A nanobody against a DtxR-type helix-turn-helix protein

How does a protein grip a surface that mixes charged, polar and greasy side chains? Covering hydrocarbon is rewarding, but every charge stripped of water needs compensation. That was the problem posed by a largely helical site on an HTH dtxR-type domain-containing protein from the Terrabacteria group. All structures and binding effects here were computed, and only experiments could confirm them.

The target sequence, possibly one domain of the protein, was: MQIHESAEDYLEKILMLREENGHVRSVEIANAMGYSKPSISIAMKHLRENGLVRMDTENFIYLTEEGEAIASRIYDRHQTLTQLFVKLGVPSDIAERDACKVEHDLSPESFAALKECSRRL

The starting binder, a 125-residue nanobody, was: QVQLVESGGGSVQAGGSLRLSCAASGQASRKRVRGWFRQAPGKEREGVAALDTMTLATYYADSVKGRFTVSLDNAKNTVYLQMNSLKPEDTALYYCAAGSSKKSISLKPSEVAYWGQGTQVTVSA

Here is the predicted structure of the unmutated complex.
Amino acid sequence: MQIHESAEDYLEKILMLREENGHVRSVEIANAMGYSKPSISIAMKHLRENGLVRMDTENFIYLTEEGEAIASRIYDRHQTLTQLFVKLGVPSDIAERDACKVEHDLSPESFAALKECSRRL
Amino acid sequence: QVQLVESGGGSVQAGGSLRLSCAASGQASRKRVRGWFRQAPGKEREGVAALDTMTLATYYADSVKGRFTVSLDNAKNTVYLQMNSLKPEDTALYYCAAGSSKKSISLKPSEVAYWGQGTQVTVSA
Repeated sequence: MQIHESAEDYLEKILMLREENGHVRSVEIANAMGYSKPSISIAMKHLRENGLVRMDTENFIYLTEEGEAIASRIYDRHQTLTQLFVKLGVPSDIAERDACKVEHDLSPESFAALKECSRRL
Repeated sequence: QVQLVESGGGSVQAGGSLRLSCAASGQASRKRVRGWFRQAPGKEREGVAALDTMTLATYYADSVKGRFTVSLDNAKNTVYLQMNSLKPEDTALYYCAAGSSKKSISLKPSEVAYWGQGTQVTVSA
């Protein structure tokens, strides 16, 4: 299944919020990403229709198995690139922002090479 | 089920060094902040050091700054605490912890989701 970078950003954010708070609601996603509630509602509907998330009647959001796999893959990239930039001397706030810009664009081969390089530093 | 396993504790004379290890598995390995706490007999458990696994930023309690170093081996999901220039007052049961904190890398006990079983460090005068 092919998904857009914006969908990957949402799935990654859901994963991160879950690890911070134990649960995720639409309002938390909206606040964290700086988007309006209607925009989040549209995005969540799209993710549900693609089998990537589920919502309960209290607006709690859960990753499906497929959503979890995608979110975890992007999170690994985000963490790897952030750590790599910090090891190279980039301030941590800049490192996290630049990791976000790059994490979707790398081929699996290039990412694997960067990850191995980062381990050796 | 144990998701954080400490090792490396023991006895050492004042001025000596020890290195503690904490291997994470399962849900604990996904928590963003890893930390070390200690508890001496008759005292409350106190935070010693912490590491943000995303940014590698570190926190140290004032009593250990300059003597203790926390580090991460991401491939092994293992956090280390290198303890140098040890003092008798460092004697305690040392716990590995994993959790999440939005506002700082220091963990409060209430923010800890997973605790290790503890490893004893004894520093003789």

Numbering is sequential along each chain, not by an antibody scheme. A script chose the mutations, and each mutant was compared with the parent sequence, meaning the best design up to that point.

1. As a result of Met54Glu/Leu56Thr/Ser100Asn, predicted affinity fell sharply. In the parent's CDR2, Met54 had rested against target Tyr75, His78, Gln79, Thr82 and Glu96, and Leu56 against target Gln83 and Lys87. Ser100, in CDR3, had hydrogen-bonded to the backbone of target Glu19. The mutant could not be placed reliably. Burying a carboxylate near target Glu96 was a plausible cost, though the three mutations could not be separated.

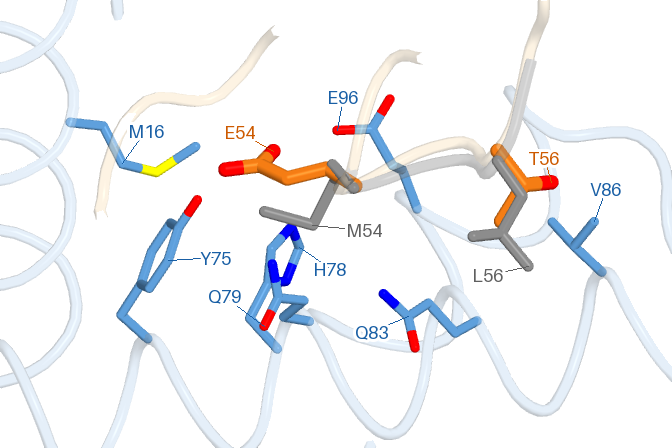
Met54Glu and Leu56Thr overlaid on the parent's pose near target Tyr75, His78, Gln83 and Glu96, with old side chains gray, new ones orange and target residues blue. Only one of the repeated predictions is pictured each time, with dashes for its possible hydrogen bonds; some don't hold up in repeat predictions, and the text doesn't count them.

2. When Met54Phe/Ser106Thr/Lys108Arg was modeled, the complex was greatly destabilized. Binder position 54 stayed hydrophobic, and the two CDR3 residues had made no lasting contact with the target. No trustworthy binding geometry emerged, so the contacts could not identify the cause.

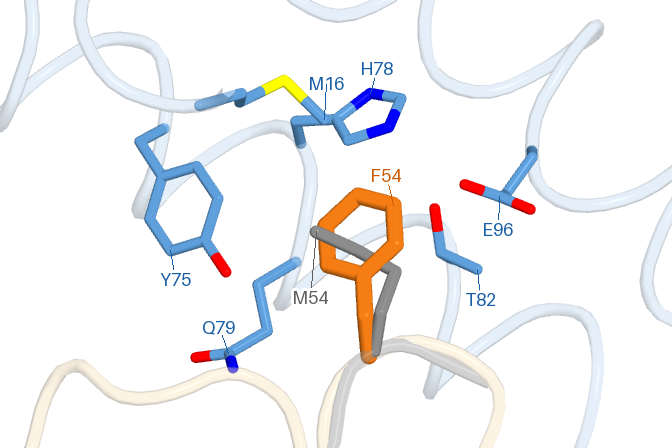
Met54Phe overlaid on the parent's pose among target Met16, Tyr75, His78, Gln79, Thr82 and Glu96.

3. Evaluating Arg30Lys/Leu56Asp/Ser100Asp suggested much poorer binding. Arg30, in CDR1, had sat near the like-charged target Arg18, and lysine kept that charge. One aspartate replaced the packing side chain of Leu56, while the other took a position beside target Glu19 and Glu20, where repulsion seemed likely. Again the mutant's position on the target was uncertain.

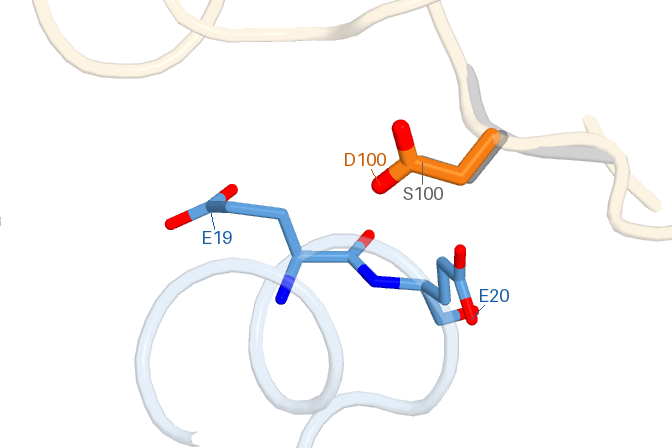
Ser100Asp overlaid on the parent's pose beside target Glu19 and Glu20.

4. Arg30Tyr/Lys31Ala/Met54Phe produced tighter predicted binding than the parent. Tyr30 removed the positive charge near target Arg18, lay against target Leu15, Ser72 and Tyr75, and made a backbone hydrogen bond to Tyr75. Ala31 gave up the lysine's salt bridge and hydrogen bond to target Glu19 but still touched it. Phe54 kept most of the methionine's neighbors, exchanging target Glu96 for Met16, and formed a backbone-to-backbone hydrogen bond with Gln83. Binder Gln27 and Tyr114 also came against target Arg18 and Glu19, respectively. Aromatic packing may have outweighed the lost ion pair, although Met54Phe had also appeared in mutant 2 and was no guarantee by itself. This became the parent sequence.

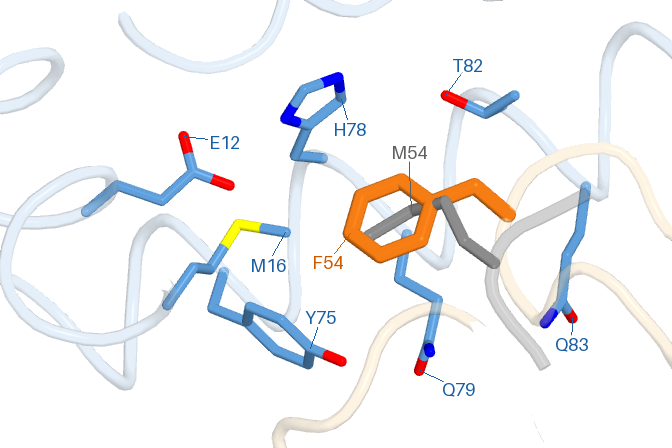
Met54Phe among target Met16, Tyr75, His78, Gln79, Thr82 and Gln83.

5. With Tyr30Arg, the modeled interface was likely worse than the parent's. The restored arginine touched target Tyr75 and formed a salt bridge with Glu68, but left Leu15 and Ser72 and again approached Arg18. Binder Gln27 and Ala31 lost packing, and Thr53 lost its backbone hydrogen bond to target Gln79. This single reversal showed that the tyrosine contributed, probably by covering nonpolar surface without charge repulsion.

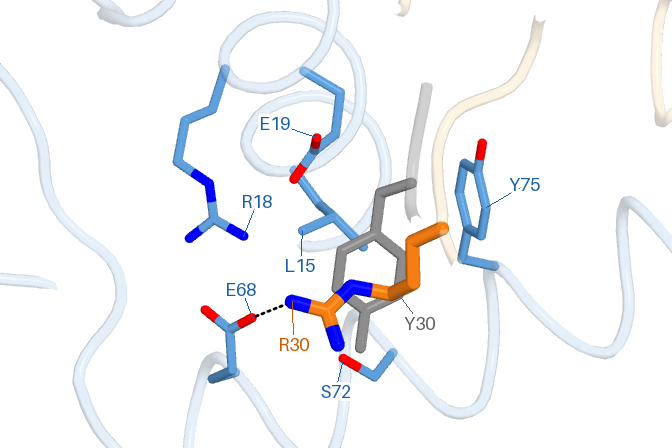
Tyr30Arg near target Leu15, Arg18, Glu68, Ser72 and Tyr75.

6. The computed effect of Gln27Leu on binding was detrimental. In CDR1, the glutamine had both leaned on target Arg18 and hydrogen-bonded to it, whereas leucine kept only the packing. Binder Ser100 gained a hydrogen bond to target Glu19, but Thr53 lost its bond to Gln79. Position 27 apparently benefited from a polar tip.

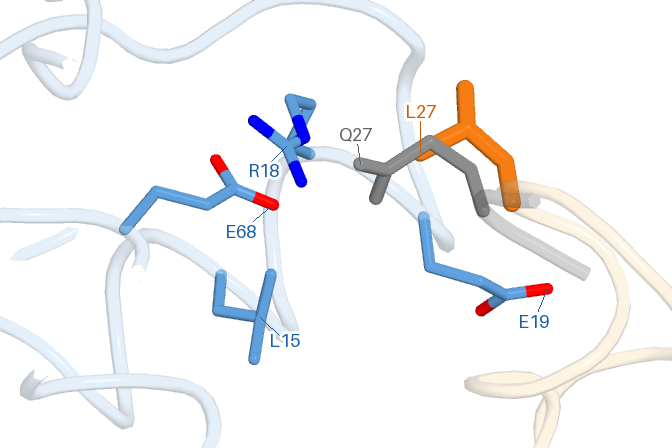
Gln27Leu near target Leu15, Arg18, Glu19 and Glu68.

7. Following Ala31Leu/Gly99Arg/Ser110Glu, predicted affinity declined. Leu31 met target Glu19 just as alanine had. In CDR3, Gly99 had grazed Glu19, but neither Arg99 nor Glu110 engaged the target consistently. Binder Gln27 gained contact with Glu19 while Tyr114 lost it, and the bond from Thr53 to target Gln79 disappeared. The added bulk and charges found no new partners, and none could be blamed individually. The parent was still mutant 4.

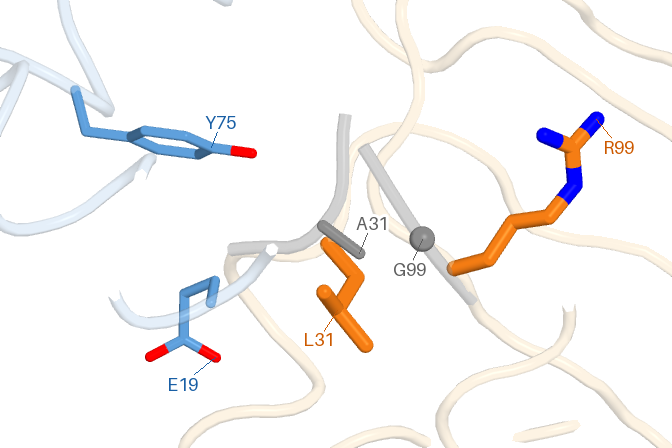
Ala31Leu and Gly99Arg with target Glu19 and Tyr75.

8. When Thr58Glu was modeled, the complex was stabilized. Neither side chain at this CDR2 position held a contact with the target, so the contacts did not explain the gain. An effect on loop shape or longer-range electrostatics was conceivable. Glu58 was carried into the parent sequence.

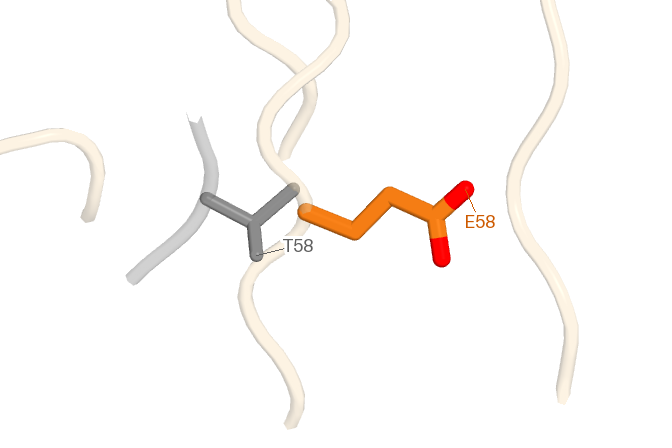
Thr58Glu, with no target residue close enough to be drawn.

9. Calculations on Gly99Phe/Ile105Leu/Glu111Asp suggested much better binding. None of the three new CDR3 side chains made a persistent target contact, and the glycine's faint touch on Glu19 was gone. Other binder residues gained instead: Ser101 hydrogen-bonded to the backbone of target Met16, Lys102 settled against Leu17, and Gln27 against Glu19. The mutations may together have reshaped or steadied the loop. All three entered the parent sequence.

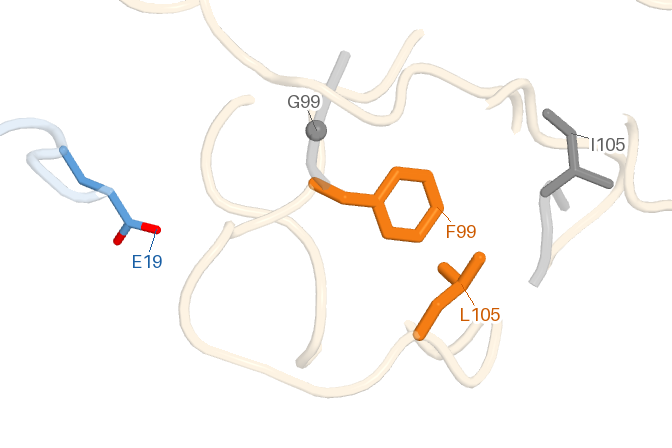
Gly99Phe and Ile105Leu with target Glu19.

10. Gln27Leu/Tyr30Glu/Thr53Trp gave far looser predicted binding than the parent. Gln27 had been hydrogen-bonding to target Arg18 and the Leu15 backbone, Tyr30 covering Leu15, Ser72 and Tyr75, and Thr53, in CDR2, bonding to Gln79 and Gln83. No dependable arrangement of the complex was found. Leu27 had already been unfavorable alone, and a charge at position 30 or a bulky ring at 53 could have compounded the loss.

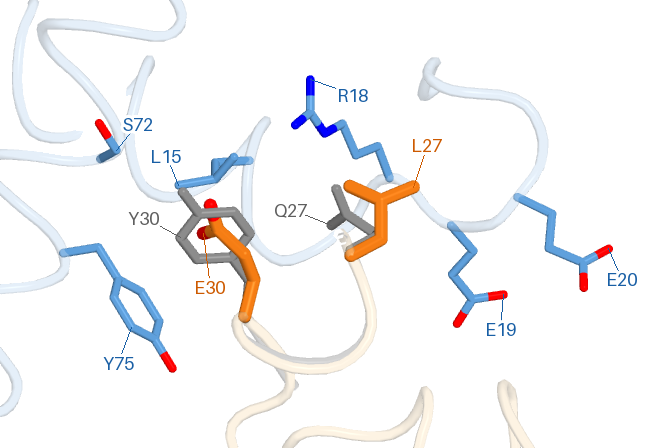
Tyr30Glu and Gln27Leu overlaid on the parent's pose near target Leu15, Arg18, Glu19 and Tyr75.

11. For Arg34Met, the computed interface was likely weaker than the parent's. This CDR1 position had no stable target contact before or after, leaving the loss unexplained. The arginine may have supported the binder's loops, or its charge may have suited the acidic target.

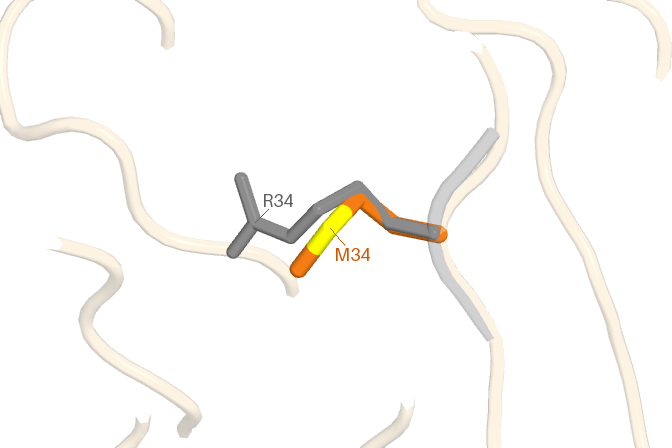
Arg34Met, with no target residue within drawing distance.

12. The predicted effect of Ala113Ser on binding was strongly detrimental. The CDR3 alanine had sat against target Glu19, whereas serine only brushed Glu19 and Glu20. Binder Ser100 lost its hydrogen bond to Glu19, and Lys102 came away from Leu17 and Glu19. One added hydroxyl thus seemed to unsettle a whole stretch of loop, suggesting that the snug methyl group helped to seat it.

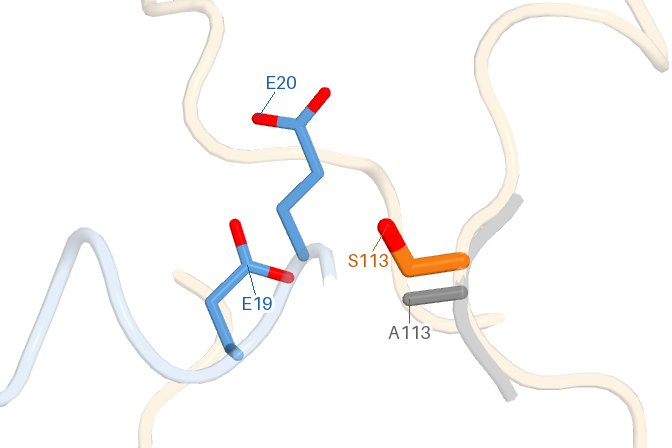
Ala113Ser beside target Glu19 and Glu20.

13. As a result of Tyr30Gly/Ser100Arg/Lys102Trp, much of the predicted affinity was lost. Glycine removed the ring that had covered target Leu15, Ser72 and Tyr75, and arginine replaced the serine bonded to Glu19. Tryptophan could not supply the salt bridge that Lys102 had made with target Glu28 while lying along Leu17 and Glu19. The mutant's placement was unresolved, and any of these changes could have mattered.

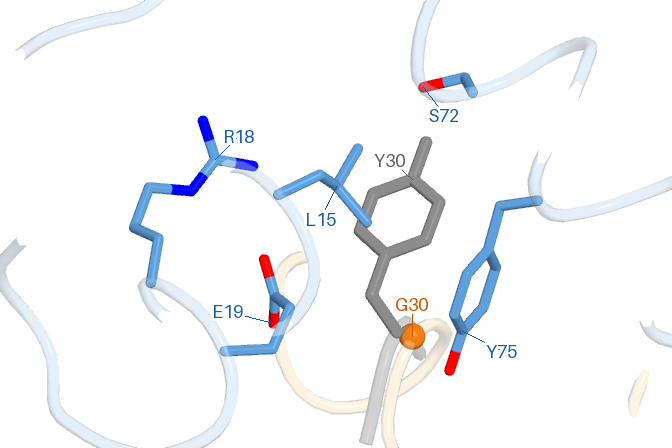
Tyr30Gly near target Leu15, Arg18, Glu19, Ser72 and Tyr75.

14. When Tyr30Phe/Ser100Lys/Ser101Leu was modeled, the complex was markedly destabilized. Phe30 kept target Leu15 and Tyr75 but not Ser72. Lys100 traded the hydrogen bond to target Glu19 for packing on Glu20, with no salt bridge. Leu101 touched target Met16 and Leu17 but lost the bond to the Met16 backbone, and binder Lys102 lost its packing on Leu17, Glu19 and Glu28. The larger side chains may have displaced CDR3, though the missing tyrosine hydroxyl could also have contributed.

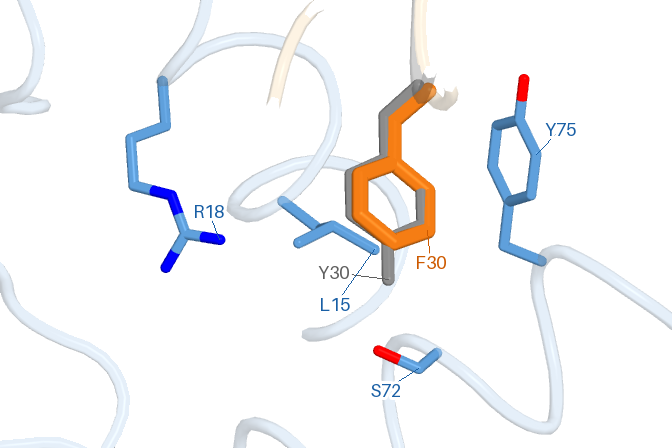
Tyr30Phe near target Leu15, Arg18, Ser72 and Tyr75.

15. Evaluating Ala31Val/Phe54Asn/Ala113His suggested far poorer binding. Ala31 had only skimmed target Tyr75, but Phe54 had nestled among Met16, Tyr75, His78, Gln79 and Thr82, and Ala113 against Glu19. The mutant yielded no convincing bound structure. A small amide probably could not replace the ring, and histidine may have crowded a position already sensitive to serine.

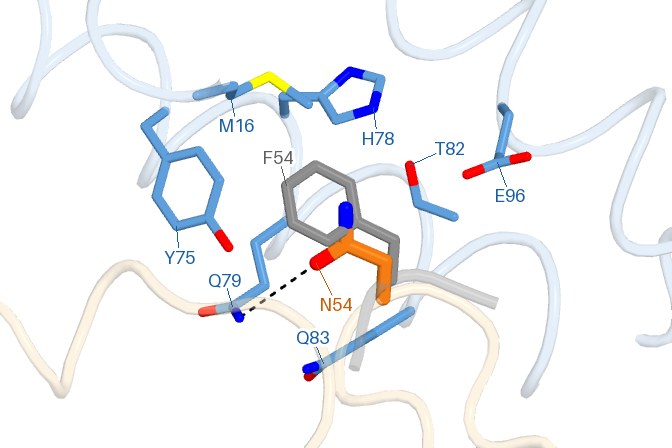
Phe54Asn among target Met16, Tyr75, His78, Gln79 and Thr82.

The best design overall was mutant 9, carrying Arg30Tyr/Lys31Ala/Met54Phe/Thr58Glu/Gly99Phe/Ile105Leu/Glu111Asp. It was predicted to bind far better than the start, through a confidently modeled interface.

Its sequence was: QVQLVESGGGSVQAGGSLRLSCAASGQASYARVRGWFRQAPGKEREGVAALDTFTLAEYYADSVKGRFTVSLDNAKNTVYLQMNSLKPEDTALYYCAAFSSKKSLSLKPSDVAYWGQGTQVTVSA

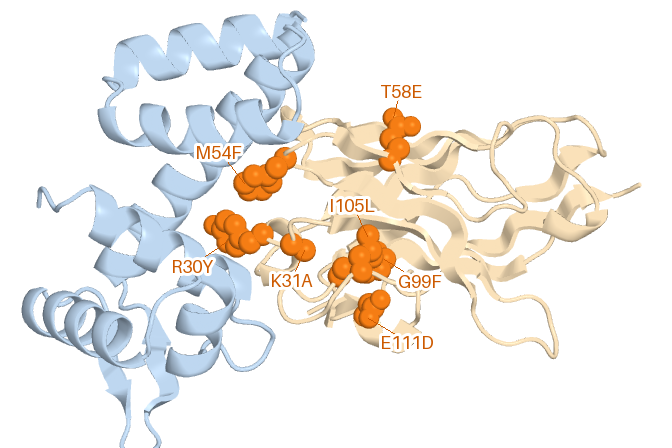
The final complex, with the target pale blue, the binder pale orange and the side chains that differ from the start as orange spheres.

What did this target want? The predictions favored two aromatic anchors on the binder: Tyr30 against target Leu15, Ser72 and Tyr75, and Phe54 among Met16, Tyr75, His78, Gln79 and Thr82, although only the tyrosine was tested alone. Around them, Gln27 offered a polar tip to target Arg18, Thr53 hydrogen-bonded to Gln79 and Gln83, Leu56 packed beside Lys87, and Arg32 paired with Glu96.

Along the target stretch from Met16 to Glu20, the predictions favored small CDR3 residues, namely Ser100, Ser101 and especially Ala113, with Lys102 reaching to Glu28. Away from the contacts, they favored keeping Arg34, Glu58 and the Phe99/Leu105/Asp111 combination. They argued against arginine at binder position 30, leucine at 27 and serine at 113. More tentatively, because these came only in combinations, they also disfavored polar replacements at 54 and 56, and bulk or charge at 100 and 101.